Designing a minibinder against a Pseudovibrio YceI-like protein

The target was the lipid/polyisoprenoid-binding YceI-like domain-containing protein from Pseudovibrio.

Target sequence: MSSFNSLRAAGLLAVSLIVSTPALAMDWTVNSEKSSLSFETTQNGQPLTGTFGTWDAAISLDPNTPETGSIEATISTGSADTGNGQINGTLTSDAWFNSSAYPDAVFSSDEIVATTGNRYEARGTLTIRGISVPLTLPFTLSVEGDEAHATAQVALMRSSFEMGQDISADTVPDKVAVTLDLWATR

Starting minibinder: DPLEEYLKKLPPELLEVAEEFMRVYKENGGANAFQGLYTIDSSEEEKKLFDKFVELYAEWKKKQ

Folding the sequences together gives this model.
Amino acid sequence: MSSFNSLRAAGLLAVSLIVSTPALAMDWTVNSEKSSLSFETTQNGQPLTGTFGTWDAAISLDPNTPETGSIEATISTGSADTGNGQINGTLTSDAWFNSSAYPDAVFSSDEIVATTGNRYEARGTLTIRGISVPLTLPFTLSVEGDEAHATAQVALMRSSFEMGQDISADTVPDKVAVTLDLWATR
Amino acid sequence: DPLEEYLKKLPPELLEVAEEFMRVYKENGGANAFQGLYTIDSSEEEKKLFDKFVELYAEWKKKQ
Repeated sequence: MSSFNSLRAAGLLAVSLIVSTPALAMDWTVNSEKSSLSFETTQNGQPLTGTFGTWDAAISLDPNTPETGSIEATISTGSADTGNGQINGTLTSDAWFNSSAYPDAVFSSDEIVATTGNRYEARGTLTIRGISVPLTLPFTLSVEGDEAHATAQVALMRSSFEMGQDISADTVPDKVAVTLDLWATR
Repeated sequence: DPLEEYLKKLPPELLEVAEEFMRVYKENGGANAFQGLYTIDSSEEEKKLFDKFVELYAEWKKKQ
């Protein structure tokens, strides 16, 4: 005996379509407002400090497998600011950064390794004025949730990049201290 | 390896200082590194070796 009534199936299964994009947990975005890149030296025995106002880094890093990561930092050499316009102009000149020909200094990692505790090394190459020098950047790293904080302090030799070679080391030392304080999110 | 290529170009006196720095750095928990290694927590020996290298490097470059 056939039914005269069609029964509508209650297909009210609400399927929640949560489309999560693939987690790029290894990709970090620099928070420029919380971060700083600075340098310190002397001129005629007087402290000379500056910051770079424009820089960023392409960072792929899983702290648990750092060997799969990479870092490429790009620093606008024309953004160097010592608080002194004449010194800033000298830093961008041909004898120093030569910023018109080489607007960017670039660090590119070849290898990232964990050392002890929360310490890592980014091994790579720093290019300034078109001169490439190997650089290992030791840094500390802490990660809480989706926020990372890395710090590094290194000393560089400006003569490695042929910077300011007309100025004696007694006036401006060859050694330049560089401090990185980097905050990033994923 | 860019570091190996860099070290090969150094005159013997500079290479000796660089190698001693790398040995001490590794003893202090570093992996393997030279150029640009002067951190807040570097030992006094590491700082002295780096400063010595800087001095010798400057003298070598003046002769070039």

All structures and binding effects described here were predicted by computation, not measured.

The variant p.Asn32Phe/p.Thr39Ala/p.Tyr57Phe was predicted to be beneficial. In the binder's loop, Asn32 had made a backbone hydrogen bond to target Arg123. Phe32 bonded to target Glu121 instead and lay against the strand residues Glu111, Val113, Glu121, Arg123 and Thr136. Binder Ala39 kept little of threonine's contact with target Pro138, and Phe57, in helix 3, stayed on target Met157 and Ser159. The ring's broad coverage at 32 plausibly helped, though no edit was tested alone. This variant became the baseline, the design on which further edits were made and judged.

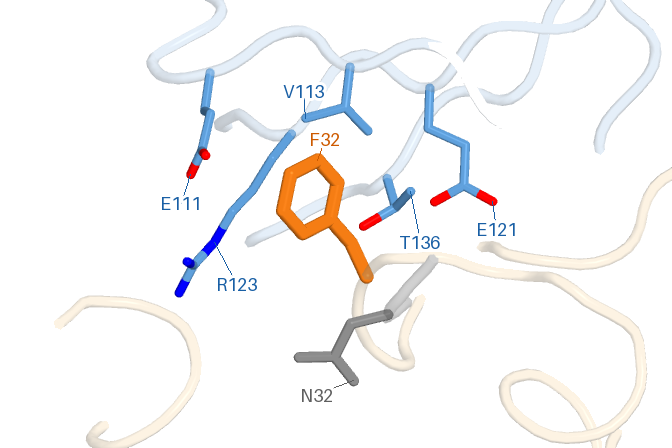
The p.Asn32Phe edit, with the old side chain in gray, the new one in orange, and target Glu111, Val113, Glu121, Arg123 and Thr136 in blue. In every panel, a dashed line is a polar contact in that particular model; the text follows the consensus of the predictions, so the two can differ.

With p.Phe32Ile/p.Tyr38Lys, the modelled interaction became much weaker, and the binder could not be placed reliably. Isoleucine lacks the flat face of binder Phe32, while lysine put a positive charge where loop residue Tyr38 had rested on target Ala155, near Lys175. Either could have been responsible.

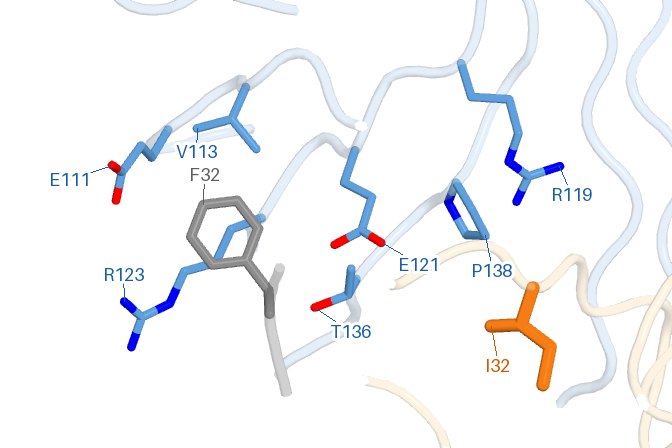
The p.Phe32Ile edit, overlaid on the baseline pose, near target Val113, Glu121, Arg123 and Thr136.

The single edit p.Leu3Ile was predicted to be neutral. In binder helix 1, isoleucine kept leucine's contact with target Pro134 and also reached Arg123. These similarly sized hydrophobic residues appeared interchangeable, and the baseline stayed.

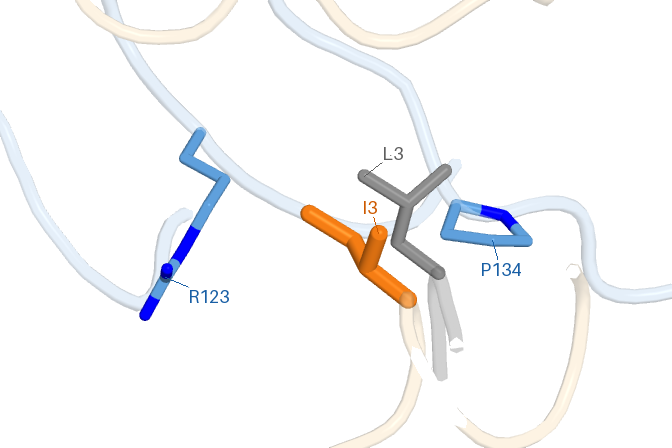
The p.Leu3Ile edit beside target Arg123 and Pro134.

For p.Pro2Ala/p.Ala58Thr, the modelled interaction was essentially unchanged. Binder residue 2, in helix 1, only grazed target Pro134 in either form. In helix 3, Thr58 formed a hydrogen bond to target Asp174 where alanine had no lasting contact. An exposed hydrogen bond competes with water, which may explain the lack of gain. Neither edit was kept.

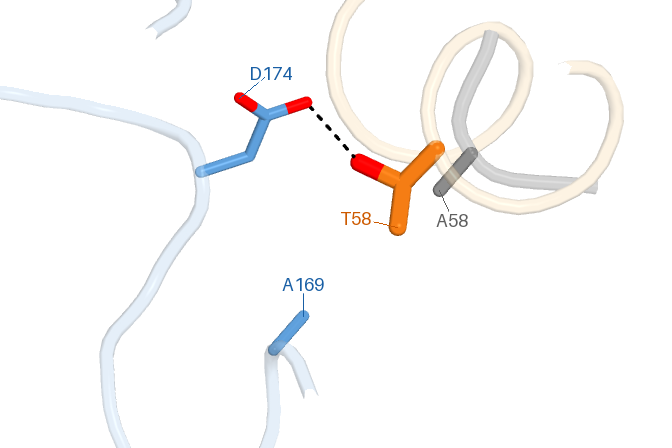
The p.Ala58Thr edit with target Ala169 and Asp174.

The variant p.Ala33Leu/p.Gln35Lys/p.Ile40Ser was predicted to be strongly deleterious, and it had no dependable binding geometry. In the baseline loop, the backbone of Ala33 bonded to target Thr136, Gln35 touched target Pro134, and Ile40 lay on target Gln153. Added bulk, added charge and lost hydrophobic surface were all possible causes.

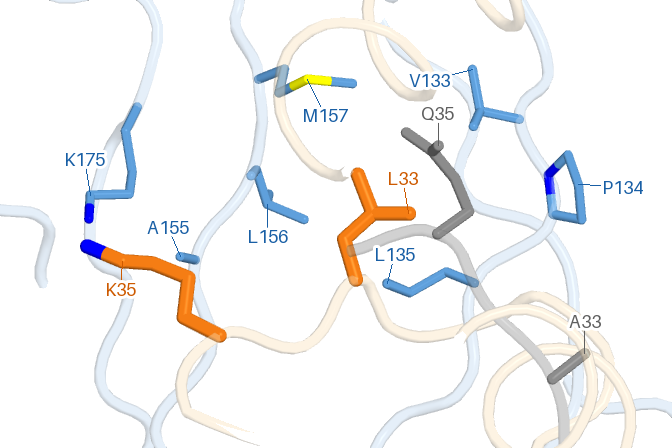
The p.Ala33Leu and p.Gln35Lys edits, overlaid on the baseline pose, near target Val133, Pro134, Leu135 and Ala155.

Introducing p.Leu3Arg/p.Leu37Pro weakened the modelled interaction greatly and left the binder's position uncertain. Binder Leu3 had touched target Pro134, and Leu37, in the loop, had covered target Pro138. Arginine may have been repelled by nearby target Arg123, or proline, which restricts the backbone and has no amide hydrogen, may have distorted the loop.

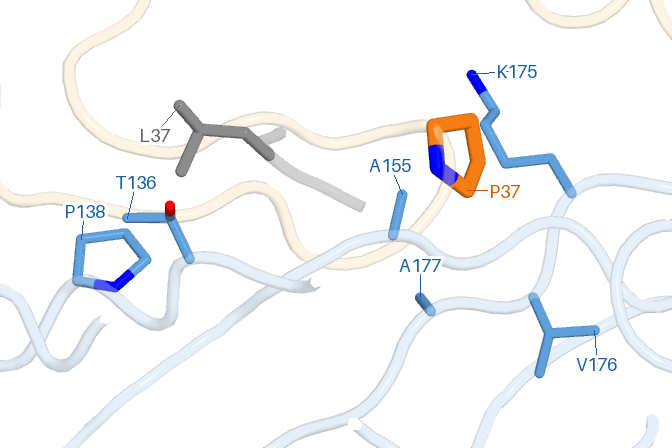
The p.Leu37Pro edit, overlaid on the baseline pose, near target Thr136, Pro138 and Ala155.

The loop edit p.Gly36Ser was neutral in the prediction. Binder Gly36 had only brushed target Leu135, Ala155 and Leu156, whereas serine sat against Leu135 and Thr136 and hydrogen-bonded to the Thr136 backbone. There was apparently room for a small side chain but no net benefit, so glycine remained.

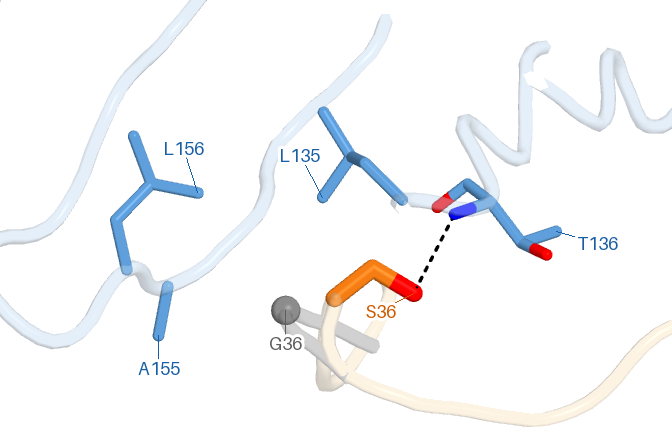
The p.Gly36Ser edit among target Leu135, Thr136, Ala155 and Leu156.

With p.Phe21Tyr/p.Ile40Leu/p.Phe53Tyr, the modelled interaction grew stronger. Binder residue 21, in helix 2, had no persistent target contact in either form, and residue 53, in helix 3, stayed on target Met157. The clearest change was in the loop. Ile40 had simply touched target Gln153, while Leu40 paired with its backbone and also reached Val154. Such pairing can fasten a loop along a strand, although its share of the gain was not isolated. All three edits entered the baseline.

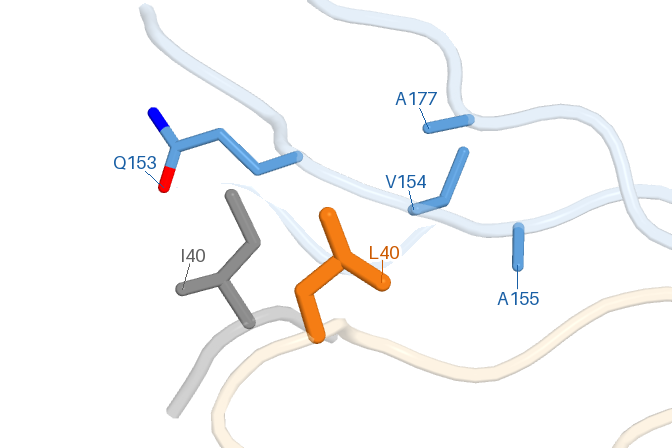
The p.Ile40Leu edit beside target Gln153, Val154, Ala155 and Ala177.

The variant p.Gln35Gly/p.Leu40Ile/p.Phe57Tyr was predicted to be neutral and was not adopted. Binder Gly35 gave up most of glutamine's contact with target Pro134 and Leu135, and Tyr57 matched phenylalanine on target Met157, Ser159 and Ser160. Binder Ile40 now preserved the backbone pairing with target Gln153, so that bond did not require leucine.

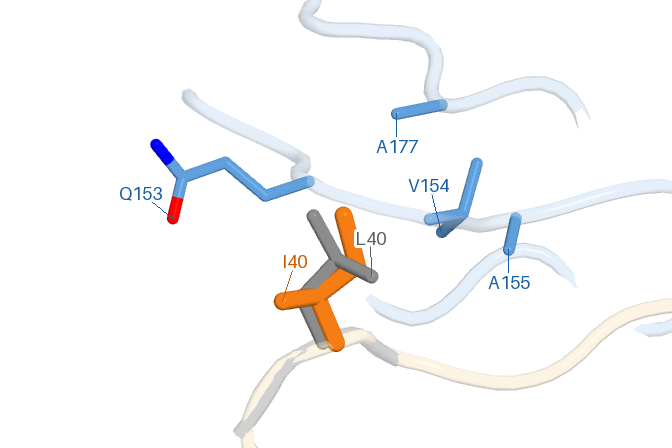
The p.Leu40Ile edit with target Gln153, Val154, Ala155 and Ala177.

For p.Leu3Ala/p.Asp41Glu, the prediction was strongly deleterious, with no trustworthy placement of the binder. Binder Leu3 had only skimmed target Pro134, but loop residue Asp41 had formed a salt bridge with target Arg119. Glutamate keeps the charge, yet its extra length might not have fitted. Alternatively, alanine might have loosened the binder's own packing.

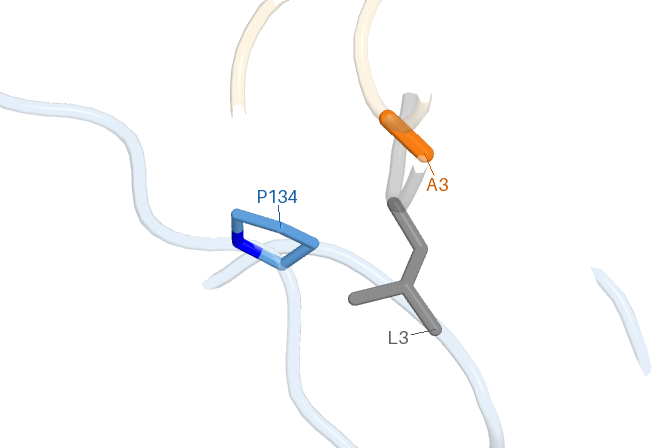
The p.Leu3Ala edit, overlaid on the baseline pose, near target Pro134.

On its own, p.Phe50Met made the modelled interaction weaker. Phe50, in binder helix 3, had lain against target Met157 and Lys175, and methionine held neither contact. Binder Val54 also lost target Asp174, and binder Lys61 lost its salt bridge to target Glu162. The rigid ring therefore seemed to seat the helix better than a flexible chain could. Phe50 was retained.

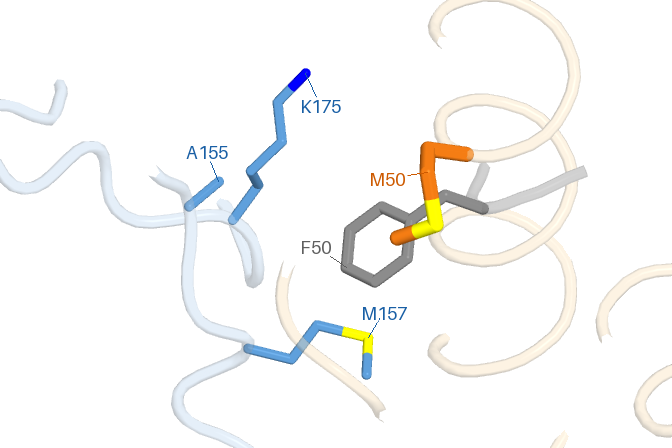
The p.Phe50Met edit facing target Ala155, Met157 and Lys175.

The variant p.Gly30Ile/p.Ala33Ile/p.Asp41Leu was predicted to be severely deleterious and yielded no reliable complex. It enlarged two small binder loop residues, Gly30 near target Glu121 and Ala33 at target Thr136, and removed the charge that had paired with target Arg119. Crowding, loss of the salt bridge or both could have accounted for this.

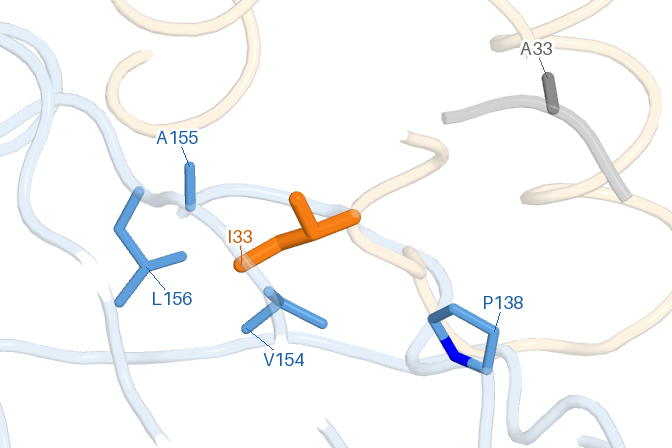
The p.Ala33Ile edit, overlaid on the baseline pose, near target Pro138, Val154, Ala155 and Leu156.

With p.Pro2Ala/p.Gln35Pro, the modelled interaction became much stronger. Binder residue 2 still only grazed target Pro134, and Pro35 lost glutamine's contacts with target Pro134 and Leu135. Its neighbours shifted, however. Binder Phe34 settled onto target Val133 and Pro134, and the backbone bond to target Thr136 passed from binder Ala33 to Phe32. Since p.Pro2Ala had appeared earlier in a neutral variant, the likelier cause was Pro35 holding the loop in a favorable shape. Both edits joined the baseline.

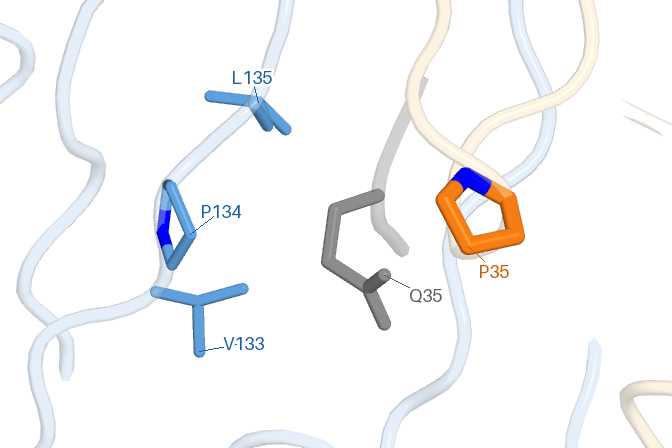
The p.Gln35Pro edit near target Val133, Pro134 and Leu135.

The edit p.Gly30Lys was predicted to be strongly deleterious. Binder Gly30 had made only glancing contact with target Glu121, and lysine lay against the positively charged target Arg119 instead of pairing with that glutamate. Binder Phe50 also lost target Met157. Charge repulsion was a likely cause, perhaps along with the loss of glycine's backbone freedom.

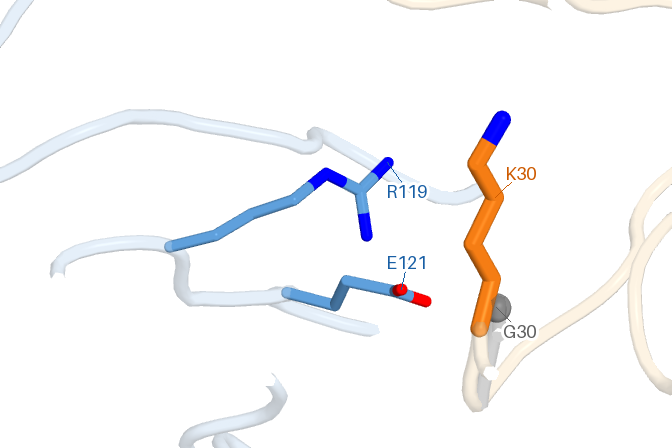
The p.Gly30Lys edit beside target Arg119 and Glu121.

For p.Phe32His/p.Ser43Asn/p.Asp51Glu, the modelled interaction was far weaker. Binder His32 kept the backbone bonds and most of phenylalanine's contacts but no longer reached target Glu111. Binder loop residue 43 had no stable target contact in either form, and Glu51, in helix 3, preserved the salt bridge to target Lys175. The smaller, more polar ring may have covered target Val113 less well, but these modest changes did not fully explain so large a loss.

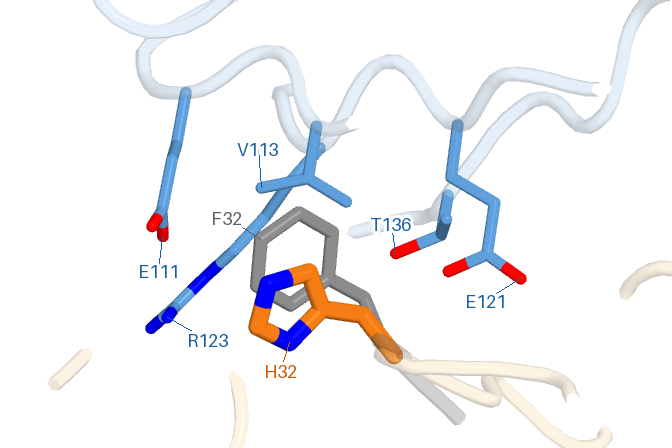
The p.Phe32His edit against target Glu111, Val113, Glu121, Arg123 and Thr136.

The loop variant p.Phe34Ile/p.Leu37Asn/p.Asp41Asn was predicted to be deleterious. Binder Ile34 lost target Val133 while gaining Arg123. Binder Asn37 hydrogen-bonded to the target Thr136 backbone but gave up leucine's contacts with Pro138, Val154 and Leu156, and uncharged Asn41 lost the salt bridge to target Arg119. The new hydrogen bond apparently could not repay the lost hydrophobic packing and charge pairing.

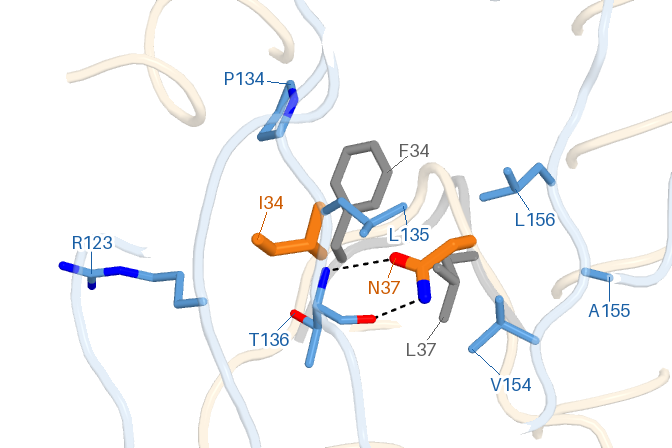
The p.Leu37Asn and p.Phe34Ile edits near target Arg123, Pro134, Leu135, Thr136, Val154 and Leu156.

With p.Tyr38Asp alone, the modelled interaction got stronger. Binder Asp38 kept the backbone pairing with target Ala155 while losing the ring's contact with it, so the ring was dispensable. A negative charge may have suited the surroundings of target Lys175, although no new salt bridge appeared. Binder Lys47 also no longer sat close to that lysine, but the same change had occurred in deleterious variants. The edit was carried into the baseline.

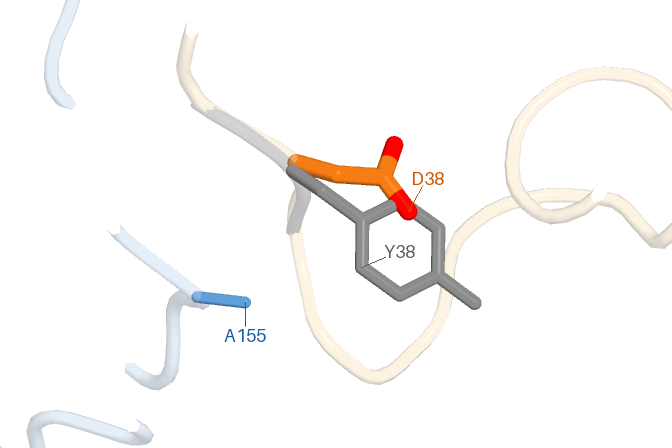
The p.Tyr38Asp edit next to target Ala155.

The edit p.Leu37Met was predicted to be neutral. Like leucine, binder Met37 covered target Leu135, Pro138 and Val154, and it exchanged Leu156 for Thr136. This hydrophobic patch seemed to accept either side chain, and Leu37 stayed.

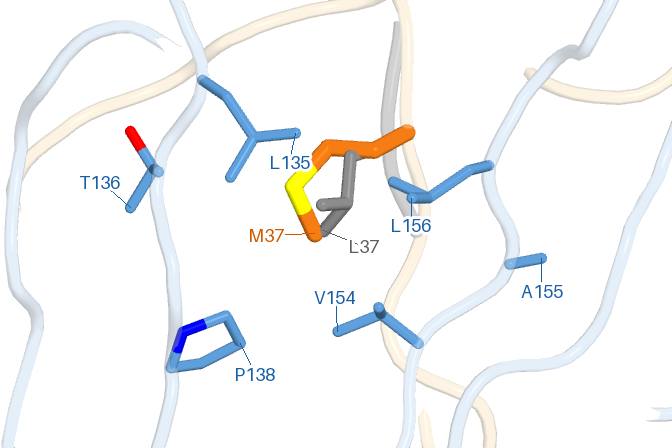
The p.Leu37Met edit among target Leu135, Thr136, Pro138, Val154, Ala155 and Leu156.

The best design overall was thus the baseline established by p.Tyr38Asp. Its interface was modelled with confidence, and its predicted interaction was much stronger than that of the starting design.

Final minibinder: DALEEYLKKLPPELLEVAEEYMRVYKENGGAFAFPGLDALDSSEEEKKLFDKYVELFAEWKKKQ

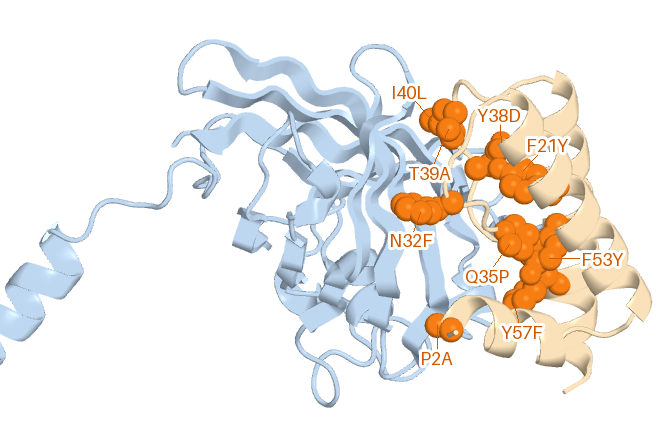
The whole final complex, with the target in pale blue, the binder in pale orange, and side chains that differ from the start as orange spheres.

The predictions favored a binder whose loop lay along the target's strands, with backbone bonds from binder residues 31 and 32 to target Glu121, 32 to Thr136, 38 to Ala155 and 40 to Gln153. In that loop they favored Phe32 over target Val113 and Arg123, Phe34 on target Val133 to Leu135, and proline at 35, probably for shape. They also favored leucine or methionine at 37, aspartate at 38, leucine or isoleucine at 40, and Asp41 opposite target Arg119. In binder helix 3, the preferred arrangement was Phe50 with Tyr53, Val54 and an aromatic residue 57 around target Met157, flanked by salt bridges from Asp51 to target Lys175 and from Lys61 to target Glu162.

The clearest edits to avoid were lysine at binder position 30 and methionine at 50. Bulk at 33, proline or asparagine at 37, and replacements for Phe32 or Asp41 also appeared unfavorable, though only in combination with other edits. Extra hydrogen bonds from binder positions 36 and 58 brought no predicted gain.